# Antibody Fv designs against a Eubacteriales helix-turn-helix transcriptional regulator

Target sequence: MFSKTIFGERIKELRKSHSLTQQDVAAHLHLTRTQVSDMENGKSTTSIERLYMLTLYFDVSADYLLGLSDEPKRR

Starting Fv, with its heavy chain (HC) and light chain (LC) each numbered sequentially: VH: QVQLVQSGAELKKPGASVKLSCKASGYTFIKGHISWVKQATGQGLEWIGEIIPLMDDTYYNEKFKGRATLTADKSTSTAYMELRSLRSEDSAVYFCARGEKKPAFDIWGTGTTVTVSS VL: DIQMTQSPSSLSASVGDRVTITCKASDHIDKDLAWYQQKPGQAPRLLISGNFKLETGVPSRFSGSGTGKDYTLTISSLQPEDFATYYCQQYYNYPWTFGGGTKVEIK

Co-folded model of the target and the binder:
């Protein structure tokens, strides 16, 4: 089952592990800092295009971000 | 090696248009944003705008909105800036620059000199 | 727009000197600030990105500090290759804006 909480928690952890701020992510995705905060806290999701950008940005699989896999590595 | 290769110098008359190119190599083009930055002779730096190539999404400095158009061709990994209705104060070096993980510009092109004279 | 006021506009210094350059933002920018070095006839080079992250290949004598609206670039021991113009740039809110630059010249 898709979980906004898992999606947001994985993005937050990836951001922190890359030593990035919420503004760094916001500017990259053309979102506001509030929109990134809401996403990380499980209050909202994002577009397919932005999900694709996140996989490239963090070098992780979409399956990992969507909670379909616990393996972050892209194939 | 990551590079942004810019088109050659331009000499234009007032009222004309110019279209500058910025070809990216050495990285996945859609991973980064391309910004354009103006530097008039002996002056500081001024941000014109940016494009997100994946989404063709742009953001403009209001000072240039209506005169500047940013585009990208993902198939050639090339960003473009068109500046219309040129004036003498548009004479400057124009840089393209990449932001990837952070909006800060980690890679810069070598710049294209645009000269507008009557 | 967030204005970046950089000072001094120029300074003269000797090799080995400690140099500080300041940027004041017109509004809070929460450490979303970069520093660039530019030598004549060249493109700017990124030295420090947000939260004072030193870029790969940049000597450790460069450091950034500050909070809120007030930010400083420090060169702990100036070297011959450091004579250049330095710019700050905020990326907290659009449009991105640069300081006016600080030219560091040999004394």
């Amino acid at each position: 089952m898709f979980s906004k909480t898992i999606f947001g928690e994985r993005i937050k952890e990836l951001r922190k592990s890359h030593s990035l701020t919420q503004q760094d992510v916001a500017a990259h995705l053309h979102l506001t800092r509030t929109q990134v905060s809401d996403m990380e806290n499980g209050k909202s999701t994002t577009s397919i295009e932005r999900l694709y950008m996140l996989t490239l940005y963090f070098d992780v699989s979409a399956d990992y971000l969507l909670g379909l896999s616990d393996e972050p590595k892209r194939r | 090696q990551v590079q942004l290769v810019q088109s050659g110098a331009e000499l234009k008359k007032p009222g004309a248009s110019v279209k500058l190119s910025c070809k990216a190599s050495g990285y996945t083009f859609i991973k980064g944003h391309i910004s354009w930055v103006k530097q008039a002779t002996g002056q500081g730096l001024e941000w014109i705008g940016e494009i997100i190539p994946l989404m063709d999404d742009t953001y403009y400095n209001e000072k240039f909105k209506g005169r500047a158009t940013l585009t990208a061709d993902k198939s050639t990994s090339t960003a473009y800036m068109e500046l219309r209705s040129l004036r003498s104060e548009d004479s400057a070096v124009y840089f393209c620059a990449r932001g990837e993980k952070k909006p800060a510009f980690d890679i810069w092109g070598t710049g294209t000199t645009v000269t507008v004279s009557s | 727009d967030i204005q970046m006021t950089q000072s001094p506009s120029s300074l003269s210094a000797s090799v080995g000197d400690r140099v500080t350059i300041t940027c004041k933002a017109s509004d809070h920018i929460d450490k979303d600030l970069a520093w660039y070095q530019q030598k004549p006839g060249q493109a700017p080079r990124l030295l420090i990105s947000g939260n004072f992250k030193l870029e790969t290949g940049v000597p450790s004598r460069f450091s950034g500090s500050g909070t809120g609206k007030d930010y400083t670039l420090t060169i702990s021991s100036l070297q011959p290759e450091d004579f250049a113009t330095y710019y700050c740039q905020q990326y907290y809110n659009y449009p991105w804006t640069f300081g006016g630059g600080t030219k560091v010249e040999i004394k």

All structures and effects on binding described here were predicted by computation, not measured.

## HC Ile52→Leu

Due to HC Ile52→Leu, the predicted interaction was undermined, and the starting design remained the parent. In CDR-H2, isoleucine had rested against target His30 and Met53, whereas leucine reached only His30. HC His33 also lost its hold on target His28, and LC Tyr94 its hydrogen bond to target His30, although HC Lys101 gained contacts with target His18 and Leu20. Moving the branch point of one side chain apparently disturbed the fit of several loops.

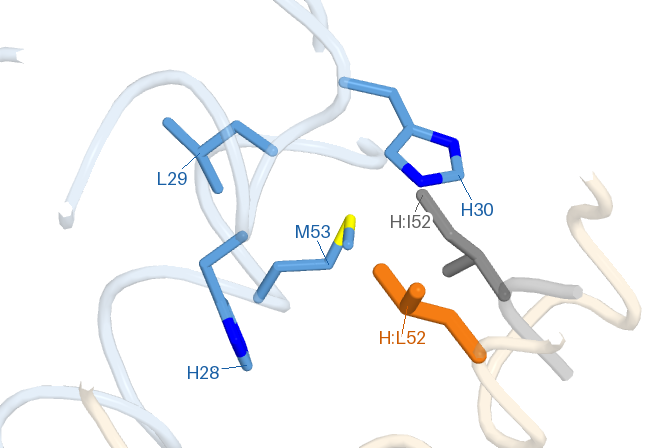
HC Ile52→Leu near target His28, Leu29, His30 and Met53, with the old side chain in gray, the new one in orange and target residues in blue. The close-ups each come from a single predicted structure, whose polar contacts are dashed; a bond that most other predictions lack is treated as absent in the text.

## HC Glu100→Lys

For the HC Glu100→Lys variant, the computed strength of binding shrank, and the change was dropped. This CDR-H3 position hydrogen-bonded to target His28 through its backbone with either side chain. The only new feature was that HC Lys31 lay near the similarly charged target Arg74. Less favorable electrostatics may have contributed, but the local contacts did not explain the loss.

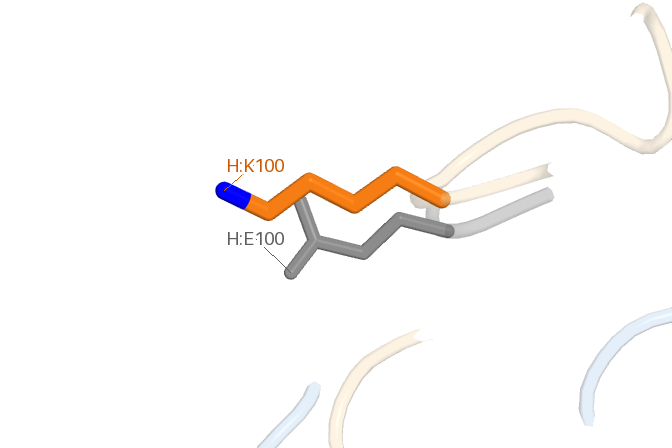
HC Glu100→Lys, with no target residue near enough to be drawn.

## HC Lys31→Leu/HC Lys101→Trp

HC Lys31→Leu/HC Lys101→Trp rendered the modelled binder far less sticky toward the target, and the pair was discarded. In the parent, HC Lys31 of CDR-H1 lay against target Leu56, while HC Lys101 of CDR-H3 held target Tyr57 through packing and hydrogen bonds. The variant could not be placed reliably on the target, so its contacts were unknown and neither change could be blamed alone.

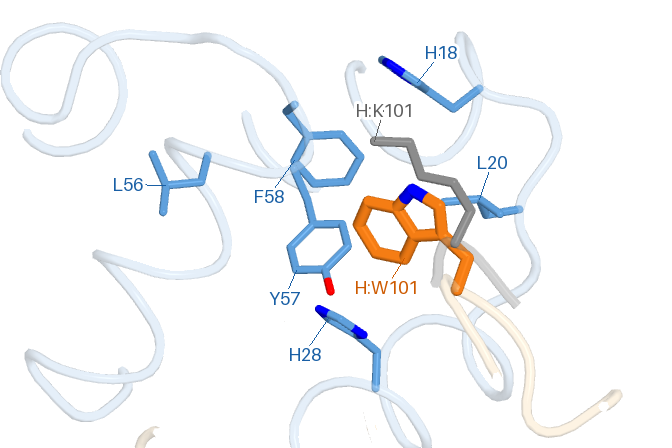
HC Lys101→Trp among target His18, Leu20, His28, Leu56, Tyr57 and Phe58.

## HC Glu100→Leu/HC Lys102→Arg

With HC Glu100→Leu/HC Lys102→Arg, the predicted interaction was reinforced, and this design became the parent. At HC 102 in CDR-H3, lysine had simply leaned on target Leu20 and Asp24. Arginine kept those contacts, formed a salt bridge with Asp24 and hydrogen-bonded to the backbone of target Ser19, while LC Tyr91 gave up its bond to Asp24. HC Leu100 preserved the backbone bond to target His28.

Arginine's broad guanidinium group can serve a carboxylate and a backbone carbonyl together, making it a plausible source of the gain. Removing the negative charge at HC 100 may also have helped, since neither change was tried alone.

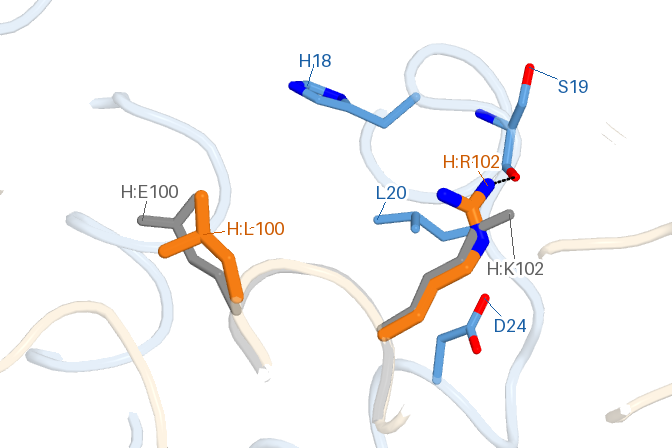
HC Glu100→Leu/HC Lys102→Arg with target His18, Ser19, Leu20 and Asp24.

## HC Leu54→Glu/HC Met55→Gln

For the HC Leu54→Glu/HC Met55→Gln variant, expected binding strength fell sharply, and the parent was kept. In CDR-H2, HC Leu54 had covered target Tyr52 and Met53, but glutamate touched only Tyr52. Glutamine retained the methionine's contacts with target Glu49 and Met53. HC Tyr59 gained contact with target His30, but HC Leu100 lost its bond to target His28 and HC Arg102 left target Leu20. The largely nonpolar face of this target helix probably offered little compensation for stripping water from polar side chains.

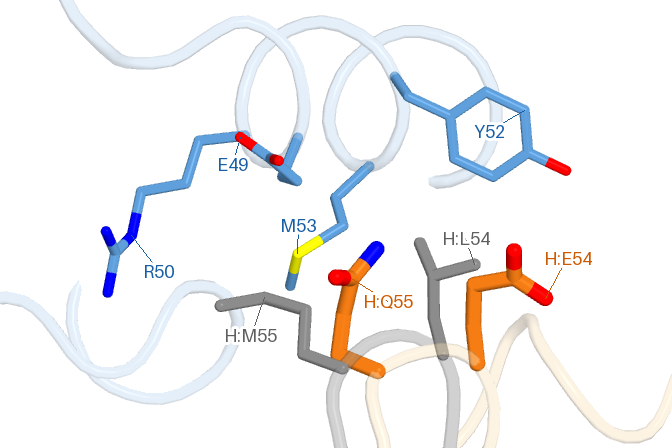
HC Leu54→Glu/HC Met55→Gln beside target Glu49, Arg50, Tyr52 and Met53.

## LC Tyr92→Arg

LC Tyr92→Arg made the binder stickier in the prediction and was carried forward. Like tyrosine, the new CDR-L3 arginine lay against target Arg33 and used its backbone to hydrogen-bond to target Gln23 and Arg33. The only difference was a close approach of like charges, so the contacts did not account for the improvement. Arginines can stack despite their charge, which may be why the pairing was tolerated.

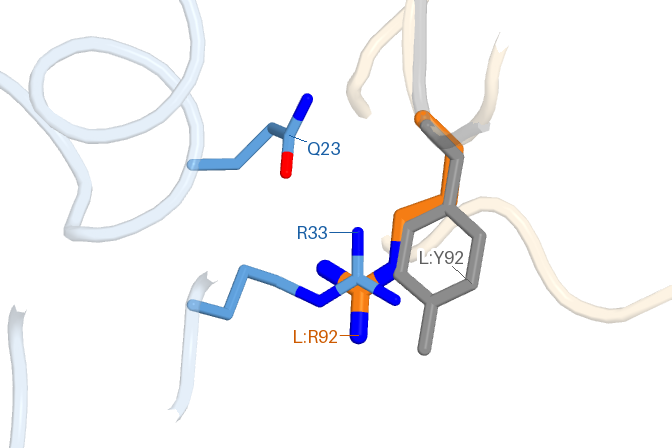
LC Tyr92→Arg with target Gln23 and Arg33.

## HC Lys101→Ser/LC Arg92→Ser

Due to HC Lys101→Ser/LC Arg92→Ser, the computed interaction was severely undermined, and neither serine was kept. HC Ser101 preserved its own backbone bond to target Tyr57 but lost the lysine's packing and its bond to the Tyr57 backbone. LC Ser92 still bonded to target Gln23 but let go of target Arg33, as did LC Asn93. Serine seemed too short at both sites, although each one's share of the loss was unresolved.

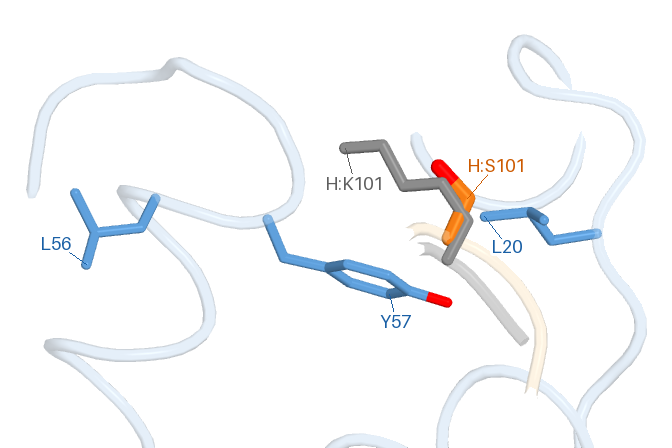
HC Lys101→Ser near target Leu20, Leu56 and Tyr57.

## HC Pro103→Ile

For the HC Pro103→Ile variant, predicted binding strength shrank greatly, so proline stayed. This CDR-H3 proline had sat on target Ala27. Isoleucine additionally touched target Gln23 and Asp24, and its backbone hydrogen-bonded to Asp24. HC Leu54 and HC Lys101 gained contacts too, but HC His33 came away from target His28 and HC Ile30 from target Leu56. The proline ring may have held the loop in a shape that seated the rest of the site, a role that extra local contacts could not replace.

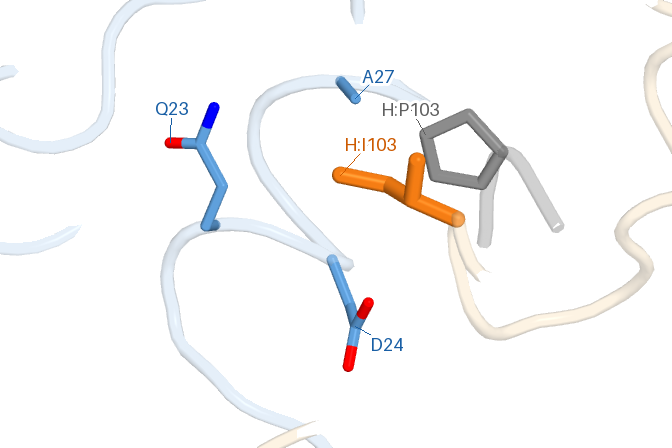
HC Pro103→Ile against target Gln23, Asp24 and Ala27.

## HC Asp57→Asn/LC Arg92→Lys

HC Asp57→Asn/LC Arg92→Lys left the modelled binder much less sticky, and the parent stood. HC Asp57 in CDR-H2 had both touched and hydrogen-bonded to target His30, which asparagine only grazed. LC Lys92 kept the backbone bond to target Gln23 but lost target Arg33, and the bond from LC Asn93 to Arg33 went too. Both swaps were chemically conservative, yet together they suggested that the carboxylate, the guanidinium or both were specifically needed.

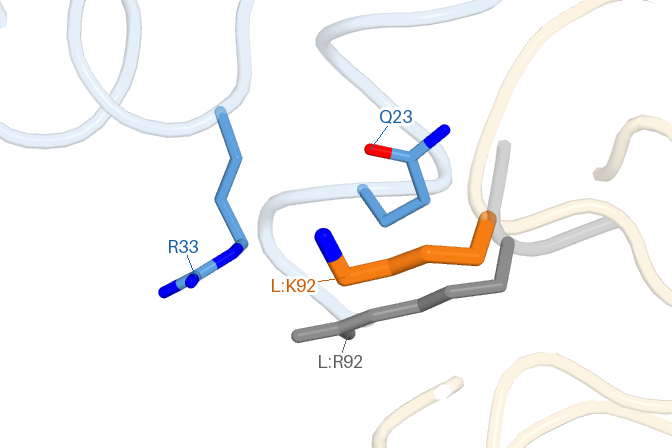
LC Arg92→Lys beside target Gln23 and Arg33.

## LC Asp32→Asn/LC Tyr91→Asn

Owing to LC Asp32→Asn/LC Tyr91→Asn, the predicted interaction was greatly weakened, and the pair was rejected. LC Asp32 in CDR-L1 had touched target Gln23 while lying near the like charge of target Asp24. Asparagine removed that pairing and hydrogen-bonded to target Thr21 instead. In CDR-L3, however, LC Asn91 lost the backbone bond to Gln23, and LC Arg92 no longer rested on target Arg33. The tyrosine ring may have supported that loop, though its role was not isolated.

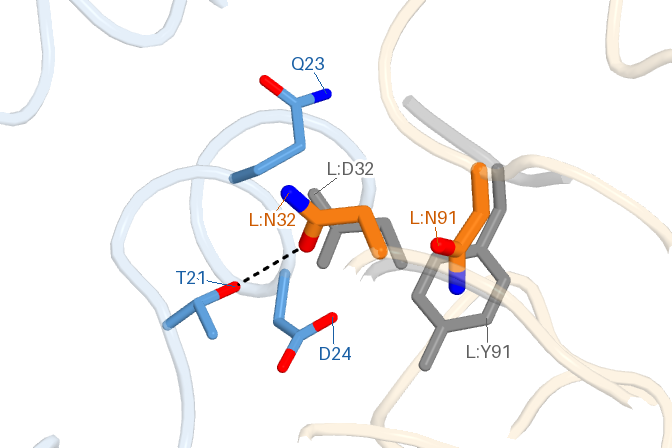
LC Asp32→Asn/LC Tyr91→Asn with target Thr21, Gln23 and Asp24.

## HC Ile30→Val

For the HC Ile30→Val variant, the computed strength of binding persisted, and the parent was retained. Isoleucine in CDR-H1 had lain against target Leu56, which valine, one carbon smaller, scarcely reached. That particular contact therefore appeared to contribute little.

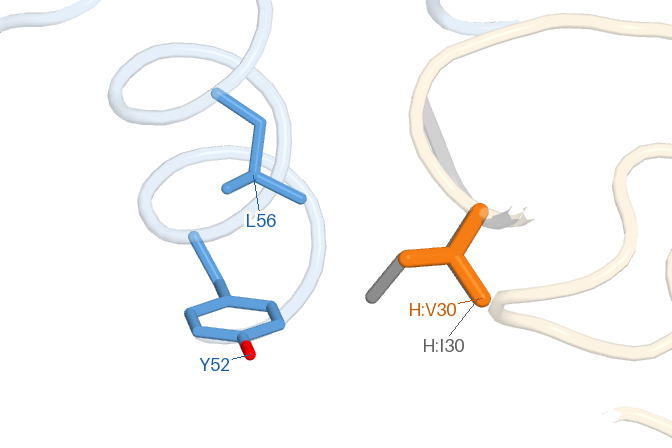
HC Ile30→Val near target Tyr52 and Leu56.

## HC Leu54→Val/HC Pro103→Val

HC Leu54→Val/HC Pro103→Val was predicted to make the binder less sticky and was not adopted. HC Val54 still covered target Tyr52 and Met53, while HC Val103 traded contact with target Ala27 for a backbone bond to target Asp24. HC Lys101 and LC Tyr91 gained packing, but HC His33 lost target His28 and HC Glu50 lost its bond to target His30. Both designs lacking the proline thus shared the loss at His28, consistent with a role in shaping the loop.

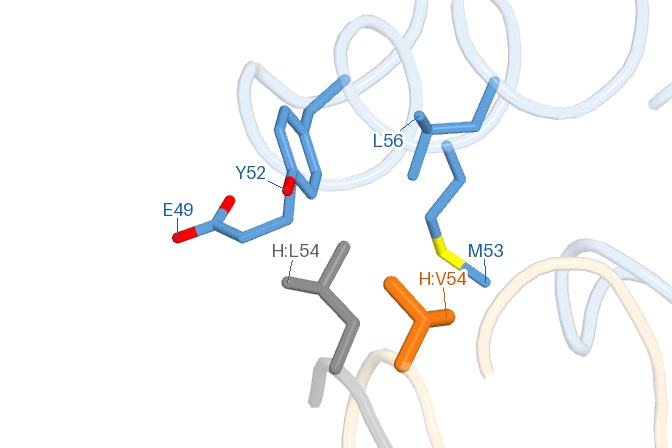
HC Leu54→Val among target Glu49, Tyr52, Met53 and Leu56.

## HC Ile52→Leu/HC Tyr59→Lys

After HC Ile52→Leu/HC Tyr59→Lys, the modelled interaction was essentially undisturbed, and the parent stayed. This time leucine held both target His30 and Met53. Further along CDR-H2, lysine settled against His30, which the parent's tyrosine had only brushed. HC Pro103 gained contact with target Asp24, and LC Tyr94 lost its bond to His30. Leucine's earlier penalty was not evident, perhaps because of the lysine or because the parent had since changed.

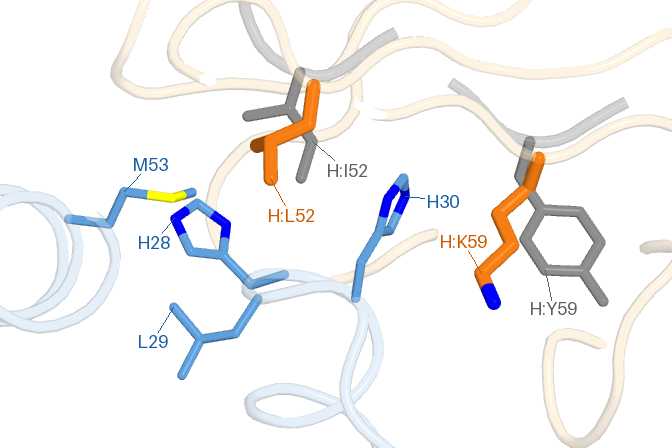
HC Ile52→Leu/HC Tyr59→Lys with target His28, Leu29, His30 and Met53.

## HC Ile52→Met/HC Met55→Leu

For the HC Ile52→Met/HC Met55→Leu variant, predicted binding strength grew, and it became the parent. HC Met52 kept target His30 and Met53 and also reached target Leu29. HC Leu55 stayed on target Glu49 but gave up Met53. Again HC Pro103 gained target Asp24 and LC Tyr94 lost His30, shifts that had brought no net gain in the preceding design. A flexible, unbranched methionine may have filled this nonpolar patch better, although the leucine could share the credit.

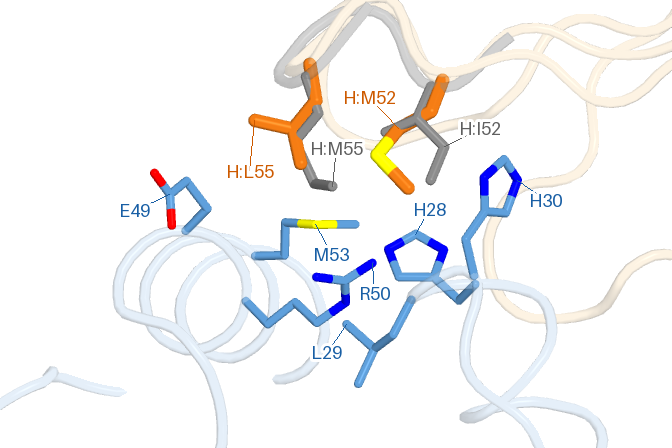
HC Ile52→Met/HC Met55→Leu with target Leu29, His30, Glu49, Met53 and their neighbors.

## HC Tyr59→Leu

HC Tyr59→Leu rendered the binder no more or less sticky in the prediction, so tyrosine was kept. In this parent the tyrosine lay against target His30, and leucine did the same. Neither the aromatic ring nor its hydroxyl seemed necessary.

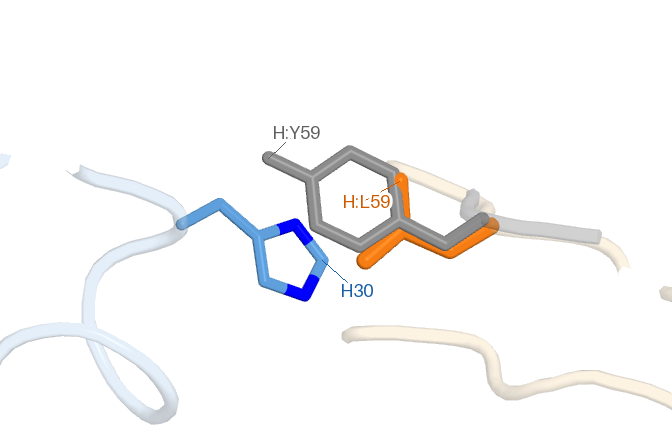
HC Tyr59→Leu beside target His30.

## HC Ile30→Phe/LC Tyr91→Glu

Due to HC Ile30→Phe/LC Tyr91→Glu, the expected interaction was badly undermined, and both changes were dropped. Despite its size, phenylalanine made only glancing contact with target Leu56, and LC Glu91 lost the backbone bond to target Gln23. LC Tyr94 picked up target Ala27, but packing disappeared between HC Arg102 and target Asp24, HC Pro103 and Ala27, and LC Asp32 and Gln23. An added acid near Asp24, or the missing tyrosine ring, may have unsettled this region, though the phenylalanine could also have contributed.

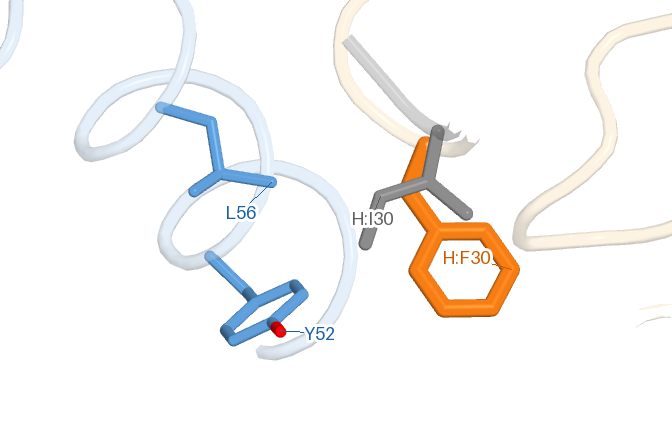
HC Ile30→Phe near target Tyr52 and Leu56.

## HC Lys31→Arg

For the HC Lys31→Arg variant, modelled binding strength held about level, and the change was not carried forward. Arginine kept the contact with target Leu56, added a hydrogen bond to its backbone and formed a salt bridge with target Asp59. These bonds may only have repaid the cost of desolvating and ordering the side chain.

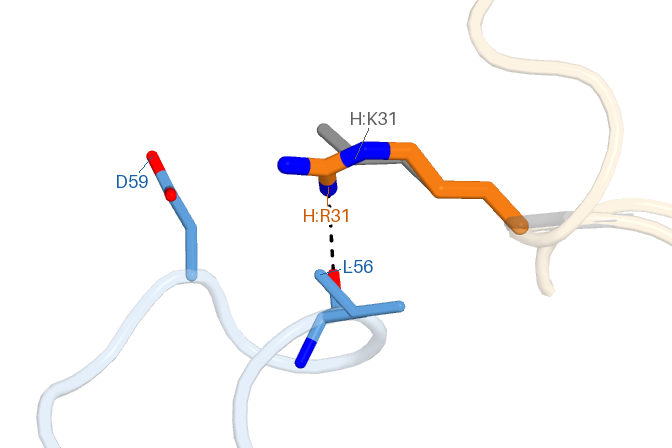
HC Lys31→Arg with target Leu56 and Asp59.

## HC Leu54→His/LC Arg92→Thr

HC Leu54→His/LC Arg92→Thr was computed to make the binder far less sticky, and the parent was kept. Histidine still touched target Tyr52 and Met53, whereas threonine kept target Gln23 but lost target Arg33. LC Asp32 formed a salt bridge with Arg33, and HC Leu55 reached Met53. However, HC Leu100, Arg102 and Pro103 lost contacts with target His28, Leu20 and Asp24, respectively. Either the more polar residue at HC 54 or the shorter one at LC 92 could have been responsible.

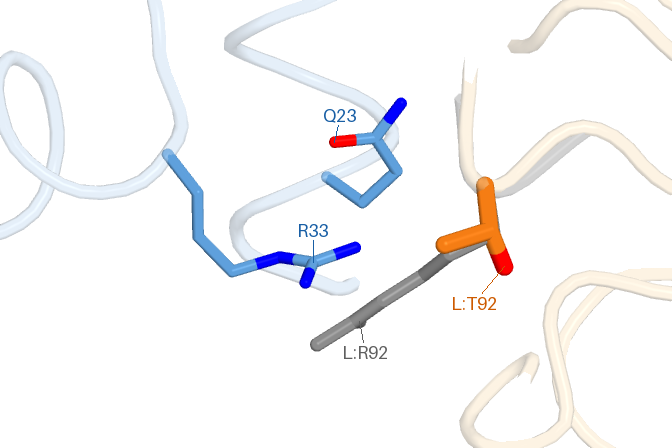
LC Arg92→Thr beside target Gln23 and Arg33.

## The final design and what the predictions favor

The best design carried HC Ile52→Met/HC Met55→Leu/HC Glu100→Leu/HC Lys102→Arg/LC Tyr92→Arg. It was predicted to bind far better than the starting Fv, with a confidently modelled interface.

Final sequence: VH: QVQLVQSGAELKKPGASVKLSCKASGYTFIKGHISWVKQATGQGLEWIGEIMPLLDDTYYNEKFKGRATLTADKSTSTAYMELRSLRSEDSAVYFCARGLKRPAFDIWGTGTTVTVSS VL: DIQMTQSPSSLSASVGDRVTITCKASDHIDKDLAWYQQKPGQAPRLLISGNFKLETGVPSRFSGSGTGKDYTLTISSLQPEDFATYYCQQYRNYPWTFGGGTKVEIK

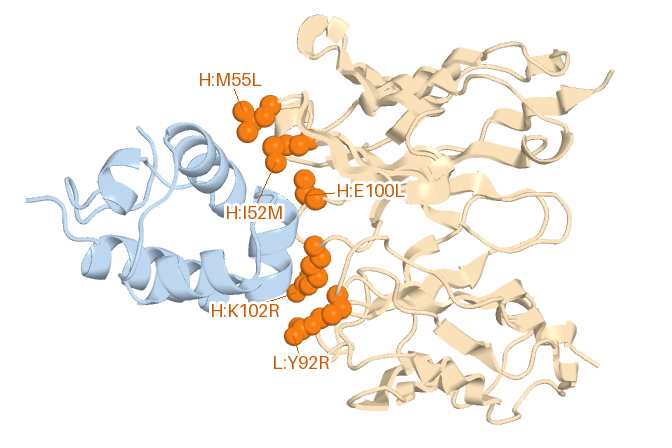
The whole final complex, with the target in pale blue, the binder in pale orange and side chains that differ from the start as orange spheres.

In CDR-H2, the predictions favored nonpolar side chains, namely HC Met52, Leu54 and Leu55, across target Leu29, Glu49, Tyr52 and Met53. Beside them, the acidic HC Glu50 and Asp57 hydrogen-bonded to target His30. In CDR-H3, they favored a long HC Lys101 at target Tyr57 and, together with HC Leu100, an HC Arg102 bridging target Ser19 and Asp24. HC Pro103 appeared to help keep HC His33 on target His28. In the light chain, the preferred residues were LC Tyr91 at target Gln23 and LC Arg92 against target Arg33.

HC 30, 31 and 59 accepted valine, arginine and leucine, respectively, without predicted benefit. The clearest changes to avoid were isoleucine at HC 103, lysine at HC 100 and, in the starting design, leucine at HC 52. On the less direct evidence of paired changes, the predictions also disfavored polar residues at HC 54 and 55, a neutralized HC Asp57, and the replacements tried for HC Lys101, LC Tyr91 and LC Arg92.